The binder covered a patch of a UPF0033 domain-containing protein from unclassified Acidobacteriota. On this surface, a loop bearing a tyrosine, a cysteine and a proline ran into a helix with exposed hydrophobic side chains, and charged residues lay around them.

Target sequence: MNVPVRPDEVLDAVGLYCPVPIIRTAERIRAMAAGRILEVVSDDRVILVDMPAWCRSAGHEYLGHAQNGREYRLFVKKNRRREKTP

Starting sequence of the 74-residue minibinder: SLLSEKTLRRHAKTVMEIFERNRDEIYSKGAKAWEIFGIIKEQSGMSTKDLEEVLFFMYKNQPEVYQAYWRKNQ

Predicted structure:
């Protein structure tokens, strides 16, 4: 899949293994402003399953991925945290 | 922080013990790898950085065991 998205930040997760790329993504996203896009670069194909699942769980938007050789470039948009219902 | 090898071995044993104590819940709920990480972090009291270092140590020293805990259980 080719995703023509310009990220605001890049996280280099090459050489990291499940679950560490997700842990690092969560940490970086927490520090980002809502609406910003993070590109995560990984060479562990498990991330293609984990990242969309994590985005659903965390309430962020998974925009897709592109493959560059043996590396994957995954794109995540930070959503605004919803207010709790009284 | 950089942990000594003796400390890393002790923490690796703790990580495995916590996983085994929670095995039924992990499998019955289909817990994802990051959720398992959270359970271990909370029950061990380790910082995120220390737990990542311990997991890297476990991967280097017992990669087949590491894979069975973190990848095959997904």
């Amino acid at each position: 899949m080719n995703v023509p998205v310009r990220p605001d930040e890049v996280l280099d997760a090459v050489g990291l293994y499940c679950p560490v790329p997700i842990i690092r993504t969560a940490e970086r996203i927490r520090a980002m402003a809502a609406g910003r896009i993070l590109e995560v670069v990984s060479d562990d194909r498990v991330i293609l399953v984990d990242m969309p699942a994590w985005c659903r769980s965390a309430g962020h938007e998974y925009l897709g991925h592109a493959q560059n050789g043996r590396e994957y470039r995954l794109f995540v948009k930070k959503n605004r945290r919803r207010e709790k219902t009284p | 922080s950089l942990l000594s090898e003796k400390t890393l071995r002790r923490h690796a044993k703790t990580v495995m013990e916590i996983f085994e104590r929670n095995r039924d819940e992990i499998y019955s709920k289909g817990a994802k790898a990051w959720e398992i990480f959270g359970i271990i972090k909370e029950q061990s009291g380790m910082s995120t950085k220390d737990l990542e270092e311990v997991l890297f140590f476990m991967y280097k020293n017992q990669p087949e065991v590491y894979q069975a805990y973190w990848r095959k259980n997904q």

All structures and effects on binding were computed by a predictive model rather than measured.

In the starting design, the binder's second, third and fourth helices gathered around the target's Pro19. Each candidate made one substitution in the template, meaning the best binder design up to that point.

## Candidate 1: position 52

After the substitution of glutamate 52 to aspartate, the binder was predicted to bind far more loosely. Glu52, in the binder's third helix, had packed against the target's Val20 and Arg24 and formed a salt bridge with that arginine. Aspartate kept the charge but was one methylene group shorter, which suggested that reach mattered. The candidate could not be placed reliably on the target, so its contacts were unknown.

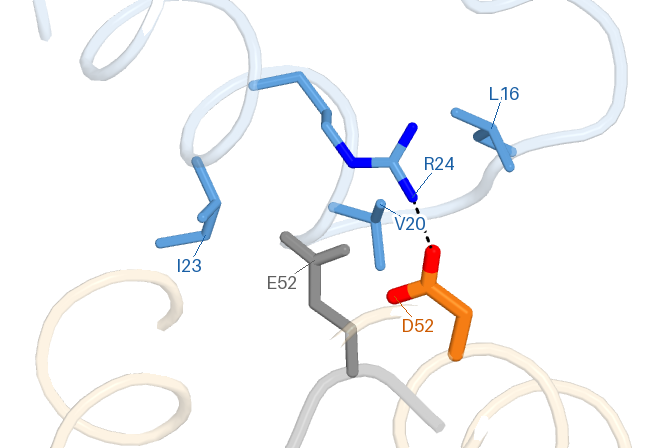
Glutamate 52 to aspartate, with the old side chain in gray, the new one in orange and the target's Leu16, Val20, Ile23 and Arg24 in blue. These views use one predicted model apiece and draw its polar contacts as dashes; the discussion ignores those that don't recur across predictions.

## Candidate 2: position 55

Changing leucine 55 to phenylalanine weakened predicted binding. Leu55, also in the third helix, had rested on the target's Pro19. No dependable arrangement emerged for the new complex, but a larger, rigid ring may have been hard to accommodate so near the proline.

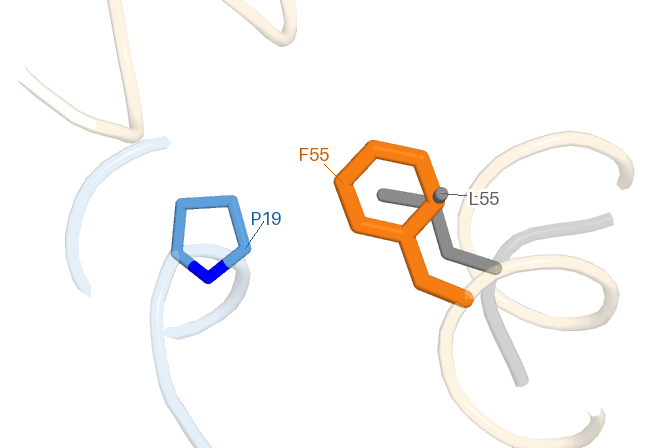
Leucine 55 to phenylalanine, beside the target's Pro19.

## Candidate 3: position 52

For glutamate 52 to tryptophan, the predicted binding outlook was strongly negative. Tryptophan offered ample surface for packing but no charge to pair with the target's Arg24, and its placement remained uncertain. Together with the aspartate result, this suggested that the position needed both a negative charge and sufficient length.

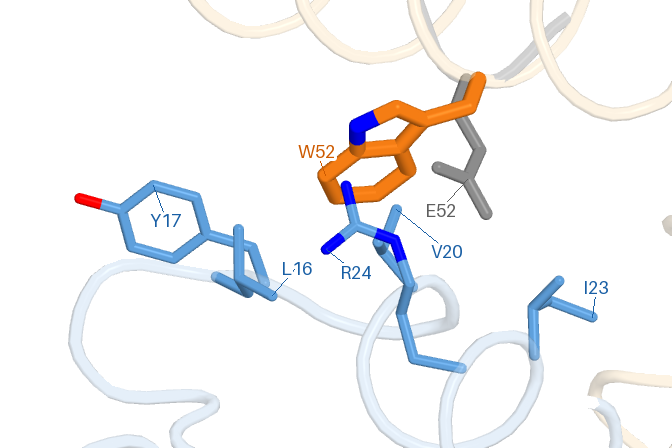
Glutamate 52 to tryptophan, overlaid on the template's pose near the target's Val20, Ile23 and Arg24.

## Candidate 4: position 34

After the change of tryptophan 34 to leucine, much looser binding was expected. From the binder's second helix, Trp34 had spread across the target's Ile22, Asp50, Ala53 and Trp54. Leucine was still hydrophobic but probably too small to span that surface, although the model gave no trustworthy view of its contacts.

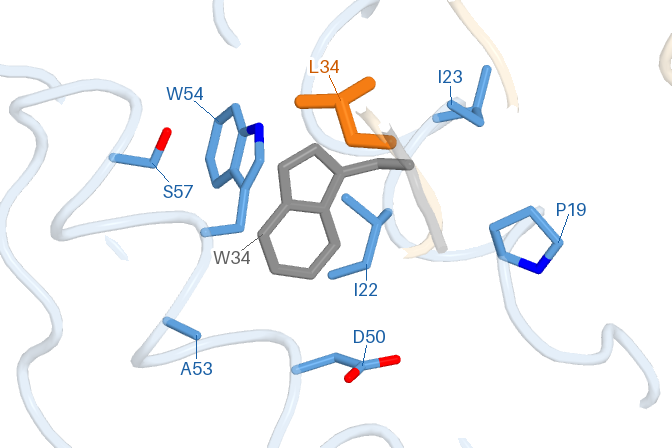
Tryptophan 34 to leucine, overlaid on the template's pose among the target's Ile22, Asp50, Ala53 and Trp54.

## Candidate 5: position 34

The substitution of tryptophan 34 to glutamine greatly weakened modelled binding, and the binder found no convincing position on the target. Glutamine could donate a hydrogen bond, as tryptophan's indole ring could, but lacked its broad nonpolar face. Losing that face against the target's Ile22, Ala53 and Trp54 was a plausible cause.

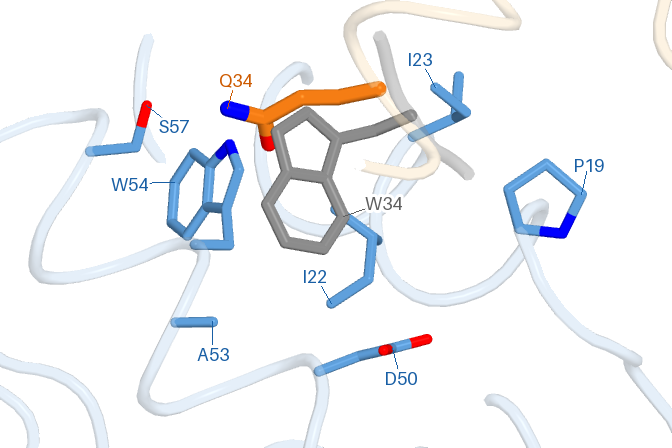
Tryptophan 34 to glutamine, superimposed on the template's pose with the target's Ile22, Asp50, Ala53 and Trp54.

## Candidate 6: position 37

With phenylalanine 37 to methionine, the computed outlook for binding was much poorer. Phe37 sat about one helical turn from the binder's Trp34 and had lain against the target's Pro19 and Ile23. A flexible methionine may have been a poor substitute for the flat ring, though the new complex was too uncertain to show this.

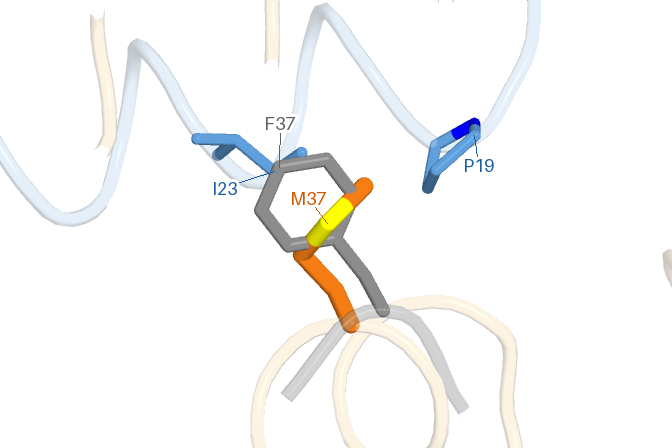
Phenylalanine 37 to methionine, beside the target's Pro19 and Ile23.

## Candidate 7: position 34

After the substitution of tryptophan 34 to isoleucine, the binder was predicted to hold far less tightly. Its contacts could not be assigned with confidence. Like leucine and glutamine, isoleucine was much smaller than the ring system that had stretched from the target's Ile22 to Trp54, so hydrophobicity without breadth appeared insufficient.

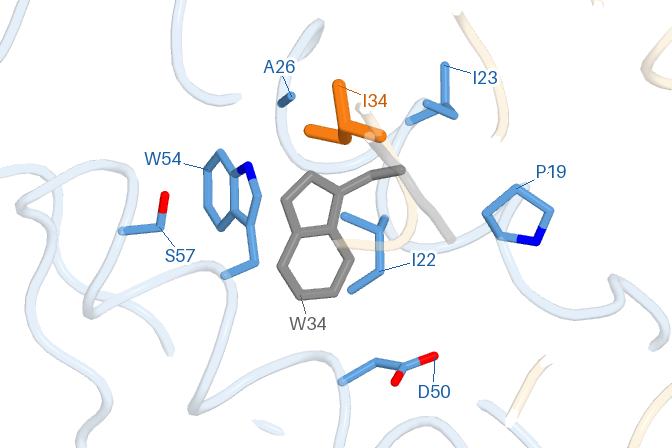
Tryptophan 34 to isoleucine, with the target's Ile22, Ile23, Asp50 and Trp54.

## Candidate 8: position 37

Changing phenylalanine 37 to aspartate sharply weakened predicted binding and left the binder's placement unresolved. In the template's arrangement, a short, charged side chain would have faced the target's nonpolar Pro19 and Ile23. That would probably have cost packing while stripping water from a carboxylate with no partner to compensate.

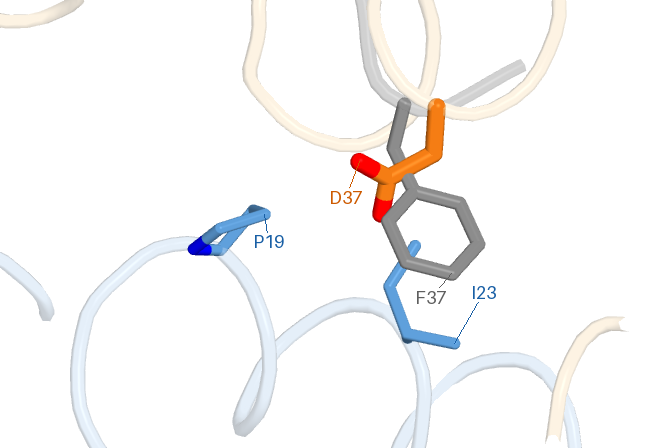
Phenylalanine 37 to aspartate, overlaid on the template's pose by the target's Pro19 and Ile23.

## Candidate 9: position 37

The modelled outlook for phenylalanine 37 to isoleucine was strongly unfavorable. Again, no reliable complex emerged. Since neither branched isoleucine nor flexible methionine could stand in for phenylalanine, the target's Pro19 and Ile23 seemed to prefer an aromatic face. The starting design remained the template.

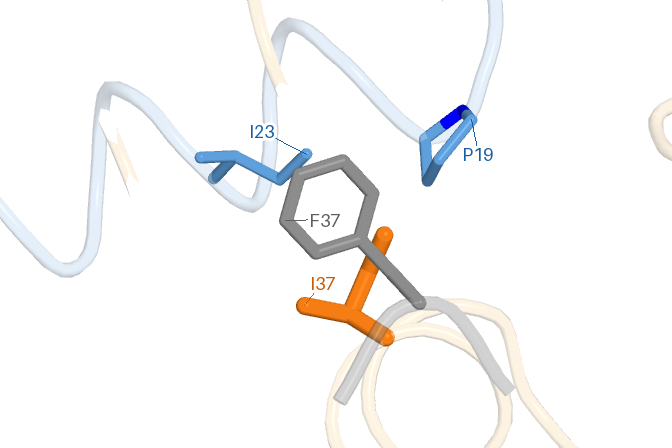
Phenylalanine 37 to isoleucine, next to the target's Pro19 and Ile23.

## Candidate 10: position 33

After the change of alanine 33 to serine, the binder was predicted to bind far more tightly. Ala33, in the second helix, had touched the target's Pro19. Serine kept that contact and added a hydrogen bond to the target's Asp50, while the binder's Tyr66 gained one to the backbone of the target's Tyr17. The hydroxyl probably helped by supplying a polar partner with little extra bulk. This candidate became the template.

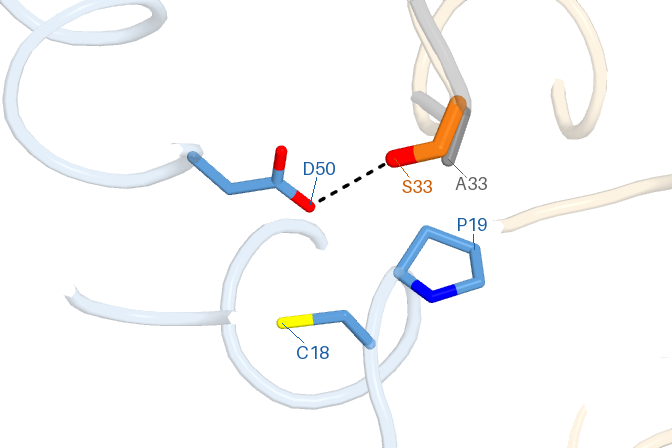
Alanine 33 to serine, with the target's Cys18, Pro19 and Asp50.

## Candidate 11: position 56

The substitution of phenylalanine 56 to glutamine strengthened predicted binding. Phe56, in the third helix, had leaned on the target's Tyr17. Glutamine fitted against the target's Leu16, Tyr17 and Val20 and hydrogen-bonded to the Tyr17 backbone, suggesting that an amide suited this loop better than a nonpolar ring. Elsewhere, the binder's Lys49 gained a salt bridge with the target's Glu27 but also approached the like-charged Arg24. Gln56 joined Ser33 in the template.

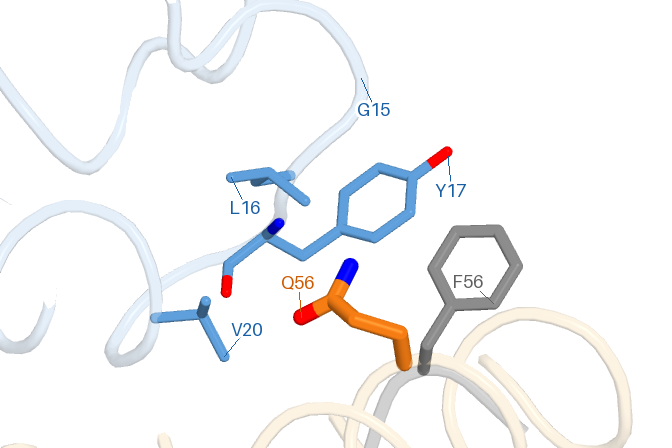
Phenylalanine 56 to glutamine, alongside the target's Gly15, Leu16, Tyr17 and Val20.

## Candidate 12: position 37

For phenylalanine 37 to methionine on the updated template, the predicted outlook was strongly negative. This time methionine could be seen touching the target's Pro19 and Ile23, just as phenylalanine had, while the binder's Lys49 lost its salt bridge to the target's Glu27. These contacts did not readily explain so large a drop, and the ring may simply have fitted the same neighbors more closely.

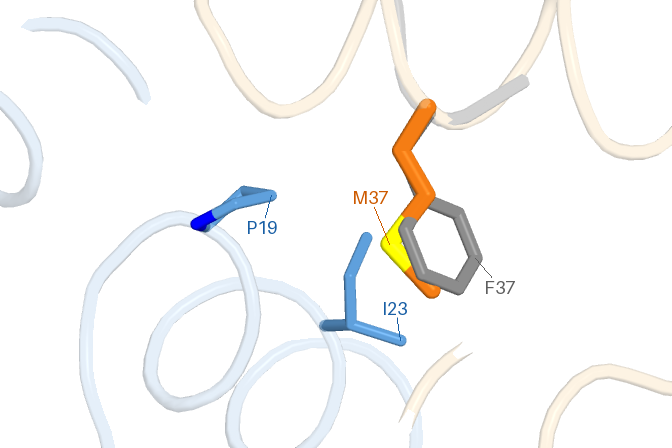
Phenylalanine 37 to methionine, shown with the target's Pro19 and Ile23.

## Candidate 13: position 59

After the substitution of tyrosine 59 to histidine, the binder was expected to bind about as before. Either ring at this third-helix position lay against the target's Tyr17, so the smaller one apparently sufficed. The binder's Lys49 lost both its attraction to the target's Glu27 and its unfavorable closeness to Arg24, changes that may have offset each other. The template kept Tyr59.

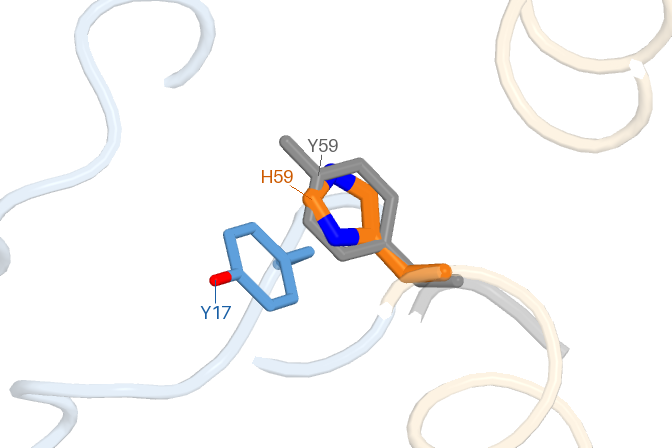
Tyrosine 59 to histidine, beside the target's Tyr17.

## Candidate 14: position 52

Changing glutamate 52 to aspartate on the updated template greatly weakened computed binding. Aspartate retained the salt bridge with the target's Arg24 and the contact with Val20, but no longer packed against the arginine. The binder's Lys49 also lost its charge interactions, though that had happened without evident cost in the previous candidate. The likelier cause was therefore the loss of the packing that glutamate's extra length allowed.

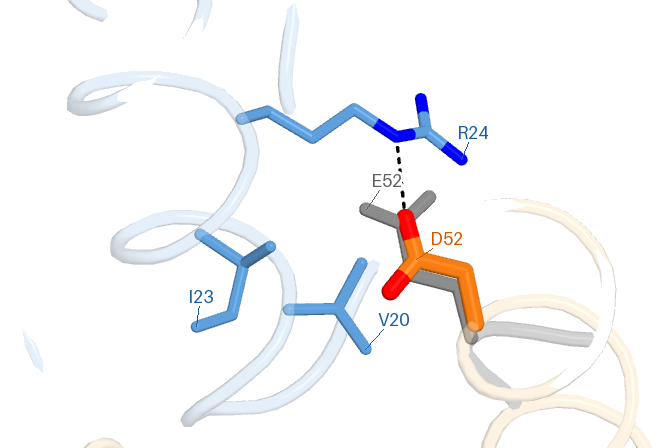
Glutamate 52 to aspartate, near the target's Val20, Ile23 and Arg24.

## Candidate 15: position 71

With arginine 71 to lysine, the predicted binding outlook was neutral. Arg71, in the loop at the binder's end, had formed a salt bridge with the target's Asp44 and rested on Val46. Lysine kept only the Val46 contact, and the charge interactions of the binder's Lys49 disappeared again. The Asp44 bridge thus seemed to contribute little, and the template was left unchanged.

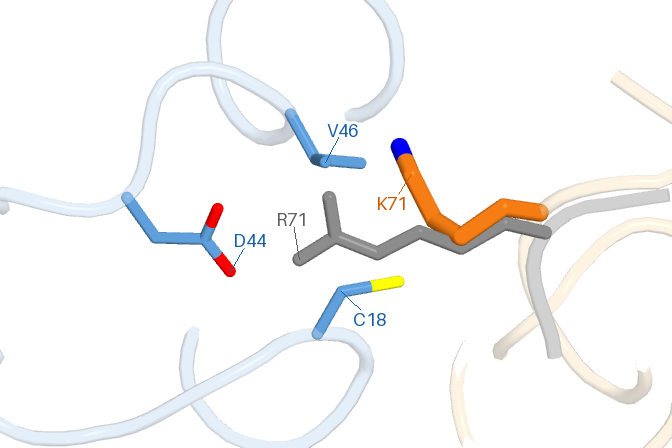
Arginine 71 to lysine, with the target's Cys18, Asp44 and Val46.

## Candidate 16: position 74

After the change of glutamine 74 to isoleucine, modelled binding stayed much the same. Gln74, the binder's last residue, had only grazed the target's Val46, whereas isoleucine settled against it. A chain end may have been too mobile to profit from the added hydrophobic contact. The substitution was not carried forward.

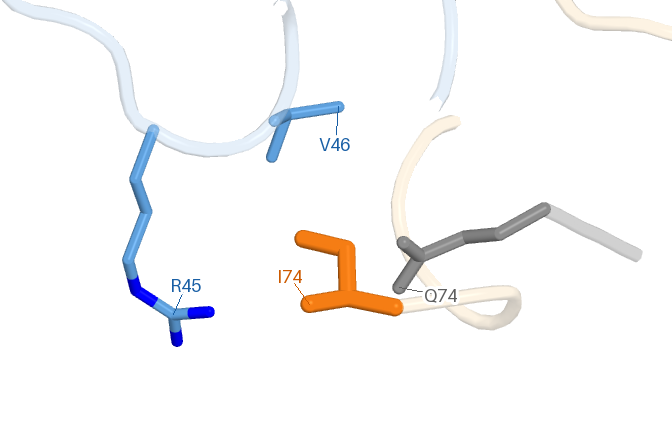
Glutamine 74 to isoleucine, with the earlier binder overlaid on the new pose near the target's Arg45 and Val46.

## Candidate 17: position 55

The substitution of leucine 55 to valine strengthened predicted binding. Valine kept leucine's contact with the target's Pro19 and also met Val20. Given the poorer result with phenylalanine, a compact side chain probably let the third helix sit more comfortably.

Other contacts shifted too. The binder's Arg71 gained packing against the target's Cys18, its Ser33 lost the hydrogen bond to the target's Asp50, and its Gln56 lost contact with the target's Val20. The serine's hydrogen bond was apparently dispensable in this setting. This candidate became the template.

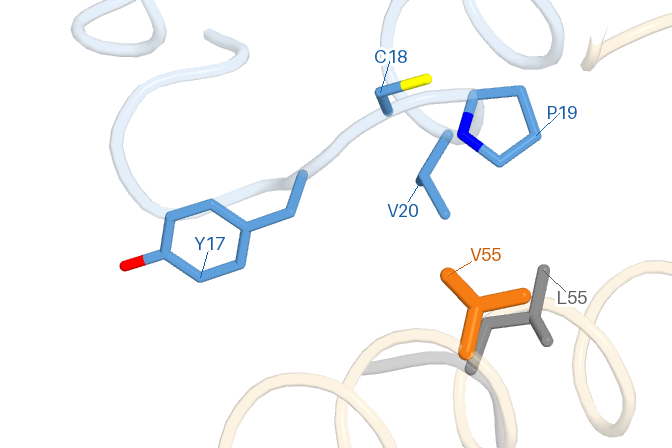
Leucine 55 to valine, alongside the target's Tyr17, Cys18, Pro19 and Val20.

## Candidate 18: position 71

For arginine 71 to glutamine, the computed outlook was essentially neutral. Glutamine stayed against the target's Val46 but gave up the contact with Cys18 and the salt bridge with Asp44. As with lysine, this suggested that the interface depended little on that charge pair. The template retained Arg71.

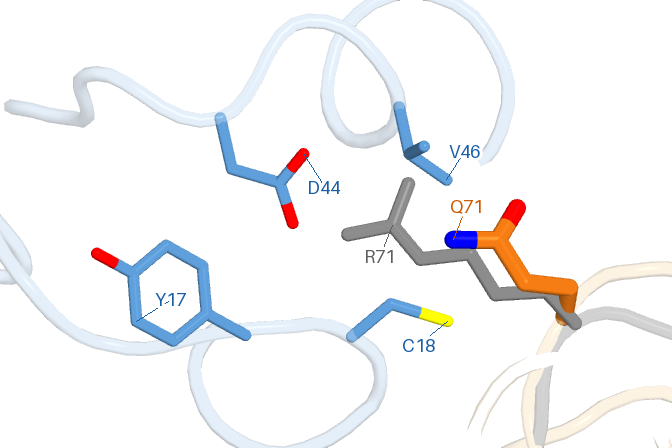
Arginine 71 to glutamine, with the target's Tyr17, Cys18, Asp44 and Val46.

## The resulting design

The best design overall was candidate 17, which combined alanine 33 to serine, phenylalanine 56 to glutamine and leucine 55 to valine. It was predicted to bind far better than the starting design, and its interface was modelled with confidence.

Final sequence: SLLSEKTLRRHAKTVMEIFERNRDEIYSKGAKSWEIFGIIKEQSGMSTKDLEEVVQFMYKNQPEVYQAYWRKNQ

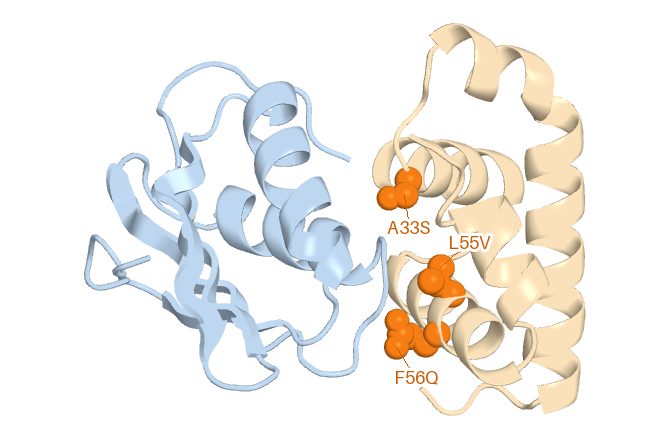
The whole final complex, with the target in pale blue, the binder in pale orange and the side chains that differ from the start as orange spheres.

## What the target wanted from a binder

The predictions favored an interface carried by the binder's Trp34, Phe37 and Glu52. Position 34 called for a broad aromatic side chain across the target's Ile22, Ala53 and Trp54, and position 37 for a flat ring against Pro19 and Ile23. Position 52 did best with an acidic side chain long enough both to pair with the target's Arg24 and to pack against it.

Around that core, the predictions favored a small, polar serine at 33, a compact valine at 55 and a glutamine at 56, which in the final design hydrogen-bonded to the backbone of the target's Gly15 and Tyr17. The binder's Tyr66 bonded to the target's Cys18 backbone and its Trp70 lay on the target's Pro19, but neither was varied. Binder positions 59, 71 and 74 tolerated the substitutions tried without clear gain.

The changes to avoid, according to the predictions, were replacing the rings at 34 or 37 with nonaromatic side chains, even hydrophobic ones, shortening Glu52 or exchanging it for a bulky neutral residue, and putting a large ring at 55.